Researcher: The target is a transketolase N-terminal domain-containing protein from the Terrabacteria group.

Target sequence: MADKQEVQRLTDLAYEMRKKLINLCGVYEGSVHIGGDLSMTDLLIGLFHHGMNVDPNNIANPKRDRFILSKGHGAVCMYIAMAMRGFFDYDEIVRTYGKLDSAYGMHPCKVQLPGVECSSGSLGQGLAMAVGMAISAKVHKESHRVFCMLGDGETCEGSVWEAAMSASSYKLGNLVAVIDRNKQMMCSYTEELMNMEPYADKWKAFGWNVVEIDGHDMNAIVDVLDNLPPTSSMRPTAIVAHTTKGKGVDFMEKVIGWHAGSLNQEDFQQALKDLAKNYGKEA

Starting minibinder: MERELKELDEFFPDASPEKKEALIKYAERYENASLEEKEEVVRAAREDAGISRAQLNFMIGVKEAAQ

Predicted complex (target, then binder):
């Protein structure tokens, strides 16, 4: 049973993060994957503010946990979660995201952004990089975890399953895959393009310890993160987190087309209104 | 170089020295290749040494862990 005060703290942070996402989407002139960013918000808050051993004031700490974003279009969500943890300046992200020569591009870049562990731009390749990092930790007797956030759509790529099979074969108990299972790929449901069910059982068949959670239930998120097997265990862990694209914004939750887009002023105002209502603020 | 060989010995213990050298070589080419060129590197790595795209990305992860 997760600590009630900690769950409330993280819930408050998730509300703030969703506000920051909406604000950025409302002022950014280009397209943002707002639906997918909202679906993984609770997971990123749980990871960066509770489950991972990270320190924005010591980014080279050898004991730090590592985080890799494998989703090809969640970079702004990662930047905001990291900014709220203290790694980056949120106002700078808002001013410069996506602009020429900005460090805050559509894909994370380790060279330009201290604290980012891996430059990841290709769909489906982040888990393989996480395997390499987890192997290196084991070879060098380091006890930290490597966390990799994946979208369920990218698990249509065969290289994800090769990495999954390898992780199990190498007994990487220090590797945790967090799957944002929102069941949408591009502008369609995943089962309409490629049926991936039984999804959790596939990870289990590949030799992973599998935990299914409601990815918007902060109590469930804290509980799974507090009860991960020891890093010395012989199985990697897959957290299959069931989520909703557009979570927290009523008009986005019911419309499949909100995979990527921009907010006009009316949608921006409505999004903030929906969010406040759903969190019991300003009601 | 020597750090990467430790990791190769761990997850490819039966691989010949030649295959380990090929993996390092192709991983460097893959990392440095333009997006268009990356597919040719993957194809060459597979044909020359039976190296998969995932294995190339394992090596990138090992390199990133070394800071």
């Amino acid at each position: 049973m997760a600590d009630k005060q900690e769950v409330q703290r993280l819930t408050d942070l998730a509300y703030e993060m969703r506000k920051k996402l909406i604000n950025l989407c409302g002022v950014y002139e280009g397209s943002v994957h707002i639906g997918g960013d909202l679906s993984m918000t609770d997971l990123l808050i749980g990871l960066f503010h509770h489950g991972m051993n990270v320190d924005p004031n010591n980014i080279a700490n050898p004991k730090r946990d590592r985080f890799i974003l494998s989703k090809g279009h969640g970079a702004v969500c990662m930047y905001i979660a990291m900014a709220m943890r203290g790694f980056f300046d949120y106002d700078e992200i808002v001013r410069t995201y996506g602009k020429l020569d900005s460090a805050y591009g559509m894909h994370p870049c380790k060279v330009q952004l201290p604290g980012v562990e891996c430059s990841s731009g290709s769909l489906g390749q982040g888990l393989a990089m996480a395997v390499g990092m987890a192997i290196s930790a084991k070879v060098h007797k380091e006890s930290h975890r490597v966390f990799c956030m994946l979208g369920d759509g990218e698990t249509c790529e065969g290289s994800v399953w090769e990495a999954a099979m390898s992780a199990s074969s190498y007994k990487l108990g220090n590797l945790v895959a967090v799957i944002d299972r929102n069941k949408q790929m591009m502008c369609s449901y995943t089962e309409e393009l490629m049926n991936m069910e039984p999804y959790a059982d596939k990870w289990k068949a590949f030799g992973w310890n599998v935990v299914e959670i409601d990815g918007h239930d902060m109590n469930a998120i804290v509980d799974v993160l507090d009860n991960l097997p020891p890093t010395s265990s012989m199985r990697p862990t897959a957290i299959v987190a069931h989520t909703t694209k557009g979570k927290g914004v009523d008009f986005m939750e019911k419309v499949i087309g909100w995979h990527a887009g921009s907010l006009n002023q009316e949608d921006f105002q409505q999004a903030l209104k929906d969010l406040a209502k759903n969190y019991g603020k300003e009601a | 170089m020597e750090r990467e060989l430790k990791e190769l010995d761990e997850f490819f213990p039966d691989a010949s020295p030649e295959k380990k050298e090929a993996l390092i070589k192709y991983a460097e080419r893959y990392e440095n290749a333009s997006l268009e060129e990356k597919e040719e590197v993957v194809r060459a790595a597979r044909e020359d040494a039976g190296i998969s795209r995932a294995q190339l990305n394992f090596m990138i992860g090992v390199k990133e862990a070394a800071q």

Modeller: The structures and effects on binding are a prediction model's presumably reasonable guesses, and none is measured.

Researcher: The first candidate is Gly61Arg/Val62Arg, in the binder's fourth helix. Gly61 grazes the target's Met129, Gly132 and Met133, and Val62 rests on Gly132. What happens?

Modeller: A large predicted loss, so the starting design remains the incumbent. The model cannot place this binder with confidence. Two long, charged side chains probably cannot fit so close to the target helix, though neither can be blamed individually.

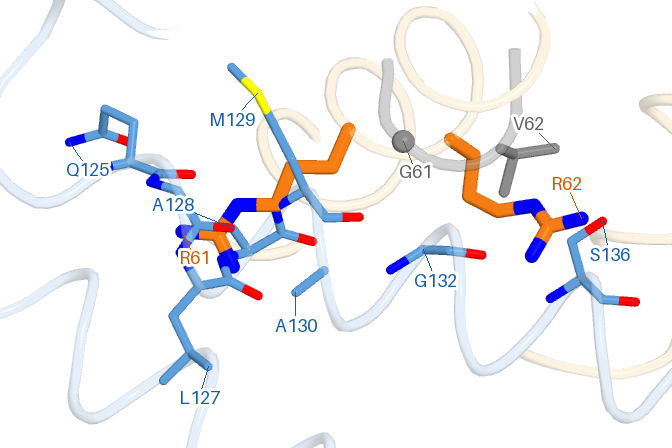
Gly61Arg/Val62Arg laid onto the earlier pose near target Met129 and Gly132, with old side chains gray, new ones orange and target residues blue. In every panel, a dashed line is a polar contact in that particular model; some don't hold up in repeat predictions, and the text doesn't count them.

Researcher: What about Val62Asn alone, at that same contact with target Gly132?

Modeller: It is predicted to impair binding, and valine stays. Again no reliable pose emerges. Glycine leaves the target's backbone exposed, and a compact nonpolar side chain may cover it better than a polar amide.

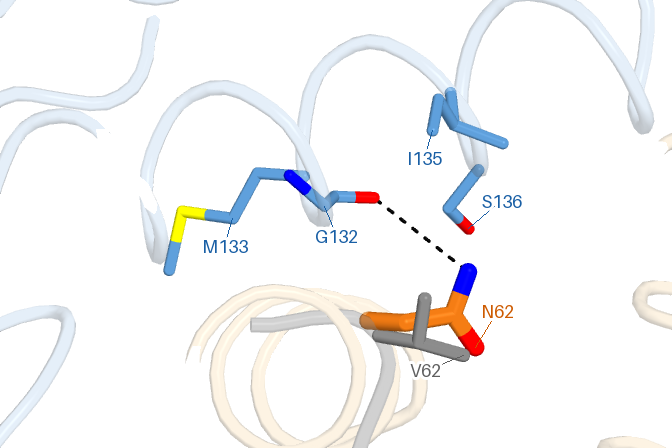
Val62Asn beside target Gly132, Met133, Ile135 and Ser136.

Researcher: In the binder's first helix, Glu7 lies against target Ile135, Ser136 and Val139 and hydrogen bonds to Ser136 and His140. How does Glu7Ala fare?

Modeller: Computed binding is about the same, so the incumbent stands. Alanine only brushes Ile135, Ser136 and Val139. Binder Arg3 trades its hydrogen bond to target Ser136 for a salt bridge with Glu142, which may offset the missing contacts.

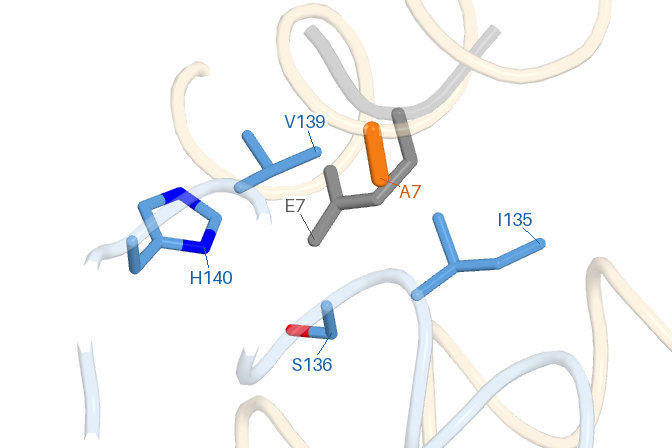
Glu7Ala with target Ile135, Ser136, Val139 and His140.

Researcher: Next is Arg53Thr/Phe58Ile, in the fourth helix. Arg53 leans on target Gln125, while Phe58 sits among Ala128, Val131, Ala163 and Ser166.

Modeller: The pair is computed to be roughly neutral and is not kept. Threonine hardly reaches Gln125, and isoleucine retains only Ala128 and Val131. Those two nonpolar contacts may suffice here, or the substitutions may have opposing effects.

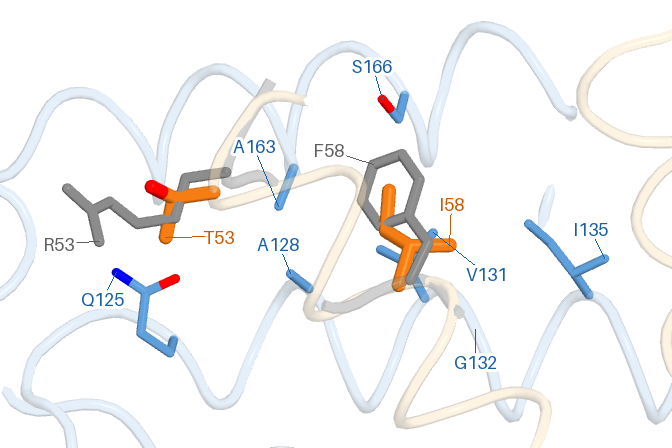
Arg53Thr/Phe58Ile near target Gln125, Ala128, Val131 and Ser166.

Researcher: And Glu7Val/Arg53Ala? That replaces the glutamate bonded to target Ser136 and His140, along with the arginine on Gln125.

Modeller: This candidate is more likely to bind, by the model, and becomes the incumbent. Val7 nestles against target Ser136 and Val139, Ala53 has no steady contact, and binder Arg3 again switches to target Glu142. Valine plausibly suits this partly nonpolar patch, filling space that alanine leaves empty, but removing Arg53 could also contribute.

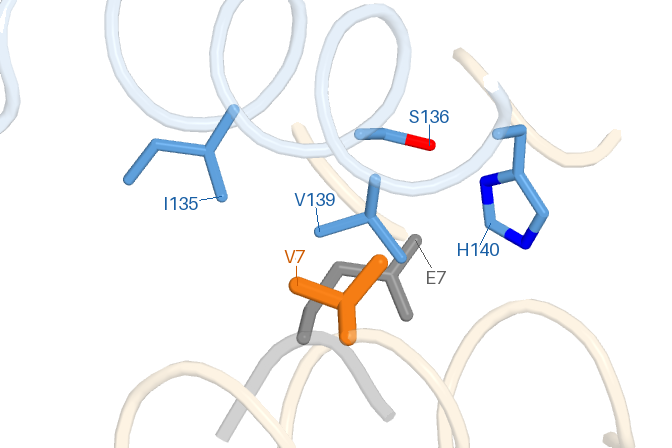
Glu7Val facing target Ile135, Ser136, Val139 and His140.

Researcher: From there, consider Val7Met/Phe58Met. Val7 touches target Ser136 and Val139, and Phe58 now touches Ala128 and Val131.

Modeller: Computed binding goes down, so both are discarded. The methionines keep those partners, with Met7 adding target His140 and Met58 adding Ser166. However, binder Arg3 loses its salt bridge and Ile60 loses contact with target Met129. Those losses, or the cost of ordering two flexible side chains, may outweigh the extra reach.

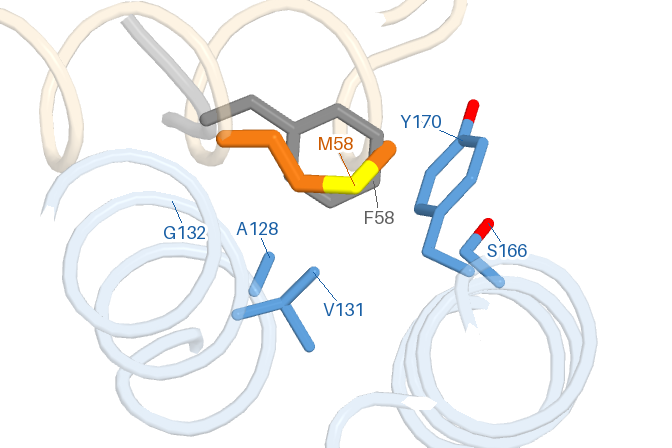
Phe58Met among target Ala128, Val131, Ser166 and Tyr170.

Researcher: Ile60, in the fourth helix, rests on target Met129 in the incumbent. What does Ile60Met do?

Modeller: It is computed to be unfavorable, and isoleucine stays. Met60 still meets Met129, so the contacts do not explain the result. A stiffer, branched side chain may simply fit better.

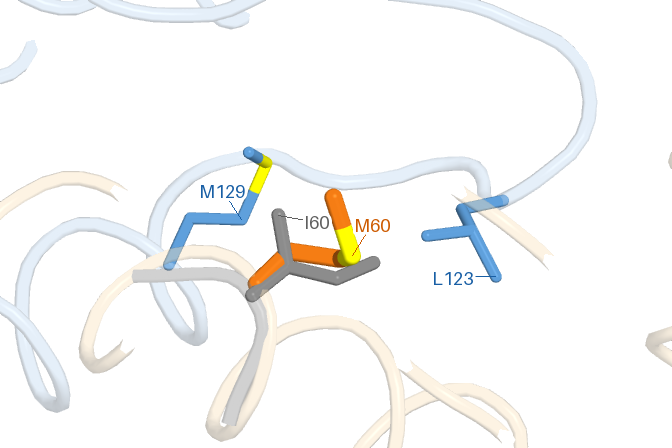
Ile60Met beside target Leu123 and Met129.

Researcher: Phe11Tyr/Ile60Glu changes that same contact with Met129, plus a first-helix ring lying against target Ile135, Val139 and Tyr170. How does it compare?

Modeller: It gives a predicted loss, leaving the incumbent in place. Both new residues keep their partners, and binder Arg3 and Ser52 even regain hydrogen bonds to the target. Putting a hydroxyl and a carboxylate against largely nonpolar surfaces probably costs them favorable contact with water, though their shares cannot be separated.

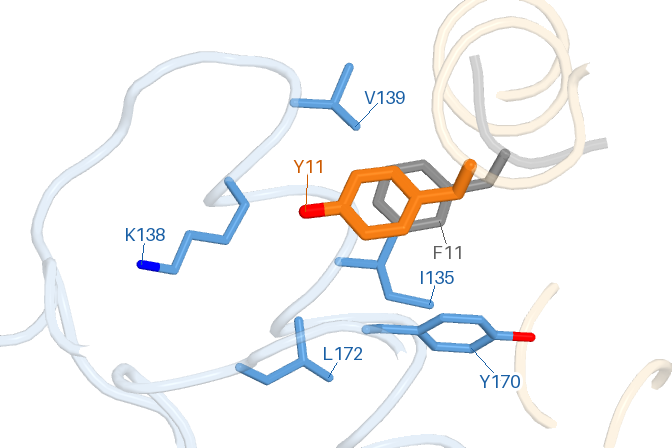
Phe11Tyr near target Ile135, Val139 and Tyr170.

Researcher: Then take Phe11Glu alone, replacing the ring on target Ile135, Val139 and Tyr170.

Modeller: By the model, that candidate is less likely to bind, so phenylalanine is retained. Glutamate reaches the same residues, and binder Phe12 now meets Tyr170. The likely trouble is a charge on a hydrophobic patch: a side chain can touch its neighbors without suiting them.

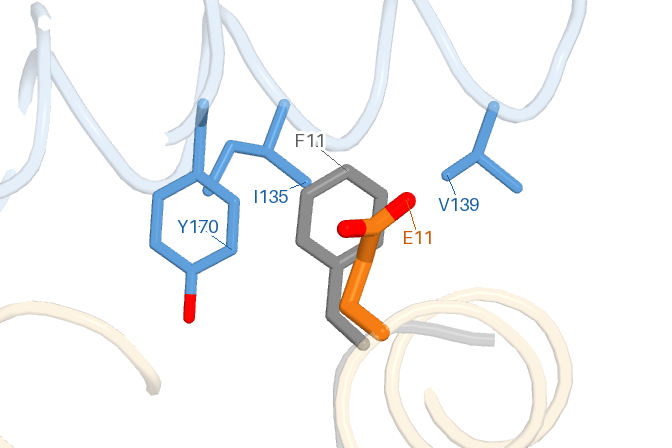
Phe11Glu against target Ile135, Val139 and Tyr170.

Researcher: What about Phe58Val, where the fourth-helix ring covers target Ala128 and Val131?

Modeller: That is predicted to impair binding and is dropped. Valine keeps both contacts, while binder Arg3 loses its salt bridge and some contacts form elsewhere. Valine may fill too little space. Size is unlikely to be the whole story, since isoleucine appears in a neutral pair and methionine in an unfavorable one.

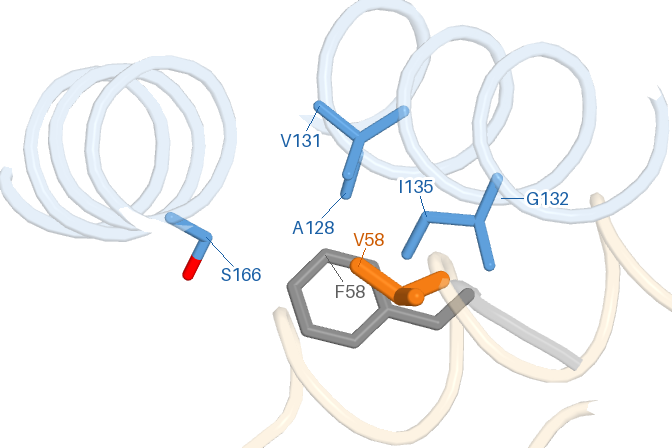
Phe58Val with target Ala128, Val131 and Ser166.

Researcher: Phe12 sits in a binder loop and only skims target Tyr170. Does Phe12Met matter?

Modeller: Predicted binding hardly moves, and the incumbent stands. Methionine makes no lasting contact with the target, which suggests that this position is peripheral, unlike its neighbor Phe11.

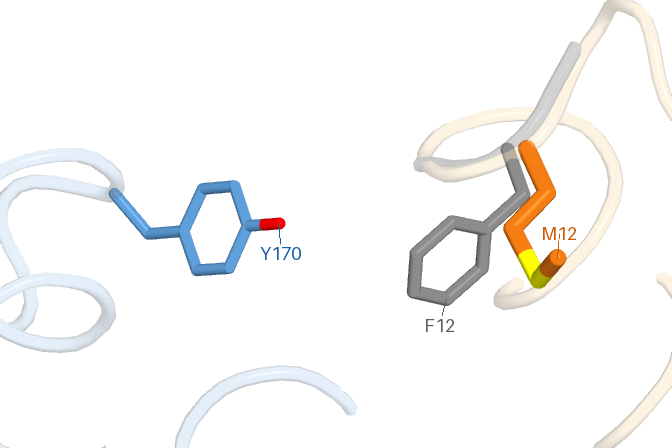
Phe12Met near target Tyr170.

Researcher: Arg3Thr/Gln67Asp alters both ends of the binder. Arg3 lies on target His140, with a backbone hydrogen bond there and a salt bridge to Glu142. The terminal Gln67 just grazes target Arg64 and Lys110.

Modeller: There is no clear predicted change, so neither is carried forward. Thr3 keeps only a glancing contact with His140, while Asp67 forms a salt bridge with Lys110. One charge pair may replace the other, or both may contribute little.

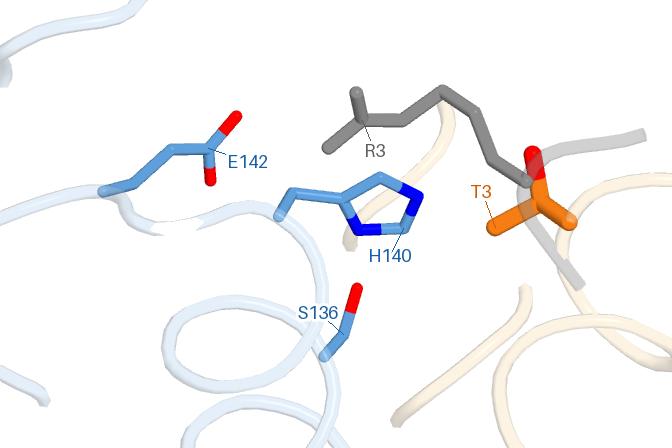
Arg3Thr with target Ser136, His140 and Glu142.

Researcher: Ala54, early in the fourth helix, scarcely reaches target Glu162. What comes of Ala54Lys?

Modeller: Computed binding goes up, and Lys54 joins Val7 and Ala53 in the incumbent. The lysine lies along Glu162 and hydrogen bonds to target Ser166. Its length apparently spans a gap that alanine cannot. The positive charge may also suit the acidic neighbor, although no salt bridge is predicted.

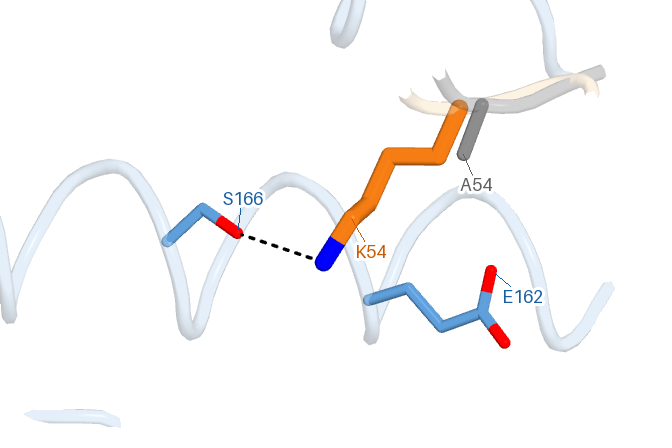
Ala54Lys beside target Glu162 and Ser166.

Researcher: One turn along that helix, Asn57 presses against target Gln125, Ala128 and Met129. How does Asn57Gly do?

Modeller: It brings a predicted gain and becomes the incumbent. Glycine only brushes those residues and Leu123, but other binder residues now engage: Tyr30 and Val42, from the second and third helices, meet target Leu123, and Ala53 meets Gln125. Removing the side chain seems to let the binder settle closer, which may outweigh glycine's usual cost in a helix.

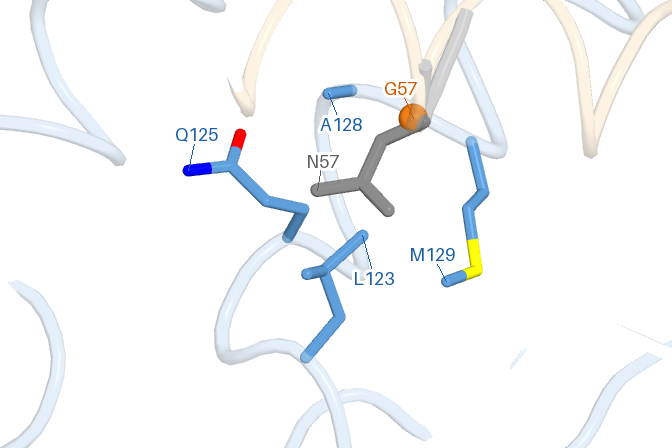
Asn57Gly facing target Leu123, Gln125, Ala128 and Met129.

Researcher: Back in the first helix, take Lys6Tyr/Phe11Leu. Lys6 rests on target Val139, and Phe11 on Ile135, Val139 and Tyr170.

Modeller: The pair is computed to be unfavorable and is set aside. Tyr6 only grazes Val139 and His140, while Leu11 keeps Ile135 and Tyr170 but loses Val139. Binder Tyr30 also shifts from target Leu123 to Met129, and Ala53 leaves Gln125. Thinner coverage of Val139 is a plausible cause, and either substitution could contribute.

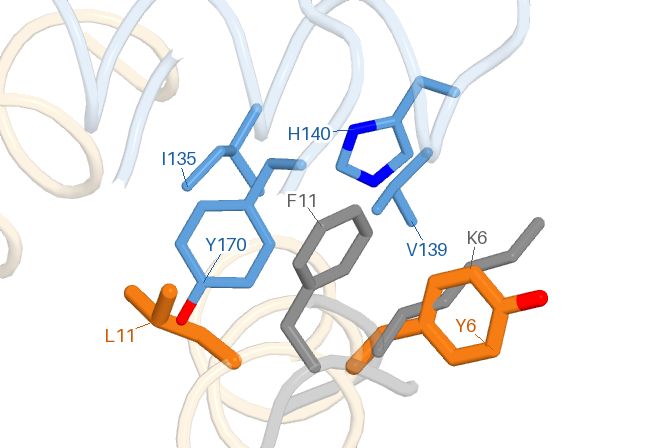
Lys6Tyr/Phe11Leu near target Ile135, Val139, His140 and Tyr170.

Researcher: Gln55 is in the fourth helix and has no steady partner on the target. What about Gln55Glu?

Modeller: Computed binding stays about level, so glutamine remains. Glutamate finds no partner either, and its charge probably stays in water. Binder Tyr30 and Ala53 shift as in the previous candidate, so those shifts alone are unlikely to explain that loss.

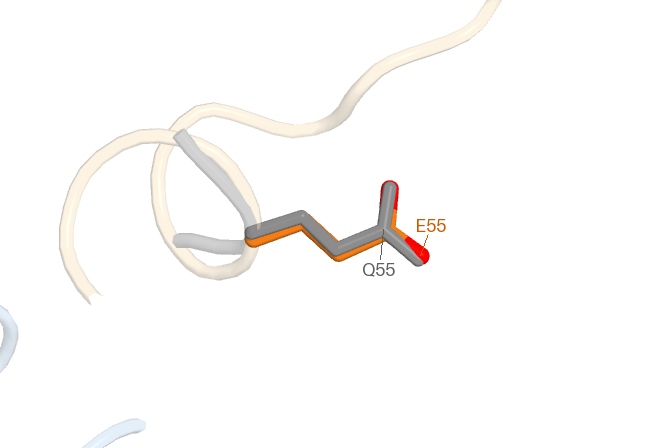
Gln55Glu, with no target residue close enough to be drawn.

Researcher: And Glu10Phe? That first-helix glutamate touches target Val139.

Modeller: The candidate is about as likely to bind as the incumbent, by the model, and is not adopted. The ring reaches target Ile135, Lys138, Val139 and Tyr170, but binder Phe11 loses Val139. The two rings may be sharing one patch, so the wider contact brings no clear predicted benefit.

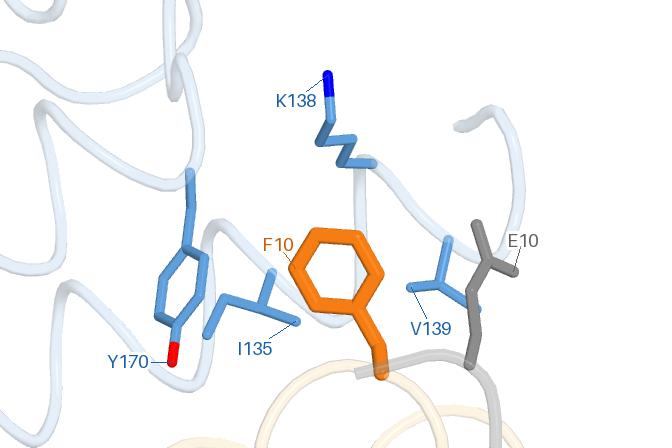
Glu10Phe with target Ile135, Lys138, Val139 and Tyr170.

Researcher: Which design comes out best overall?

Modeller: The one carrying Glu7Val/Arg53Ala/Ala54Lys/Asn57Gly. It shows a large predicted gain over the start, and its interface is modelled with confidence.

Final sequence: MERELKVLDEFFPDASPEKKEALIKYAERYENASLEEKEEVVRAAREDAGISAKQLGFMIGVKEAAQ

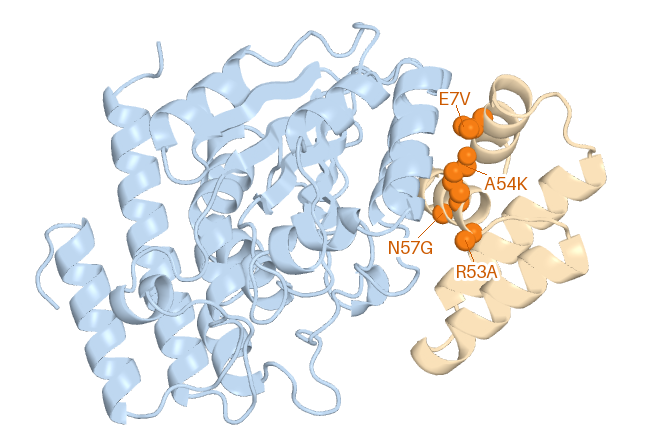
The whole final complex, with the target pale blue, the binder pale orange and the side chains that differ from the start as orange spheres.

Researcher: So what does this target want from a binder?

Modeller: The predictions favor a fourth helix lying close against the target helix from Ala128 to Met133. That means glycine at binder position 57, compact nonpolar Val62 over target Gly132, branched Ile60 on Met129, and a substantial hydrophobic residue such as Phe58 on Ala128 and Val131. In this arrangement, binder Tyr30 and Val42 reach target Leu123, and Tyr30 hydrogen bonds to Ser122. Charged residues flank this core, with binder Lys54 reaching target Glu162 and Ser166, and binder Glu64, never varied here, pairing with Lys110.

On the first helix, they favor Phe11 against target Ile135, Val139 and Tyr170, and Val7 against Ser136 and Val139, at least when paired with Ala53. Binder positions 10, 12 and 55 tolerate the substitutions tried, as do 3 and 67 together.

The predictions argue against arginines at 61 and 62 together, asparagine at 62, glutamate at 11, valine at 58 and methionine at 60. Extra contacts do not reliably raise computed binding here, and a close fit with matching chemistry appears to count for more.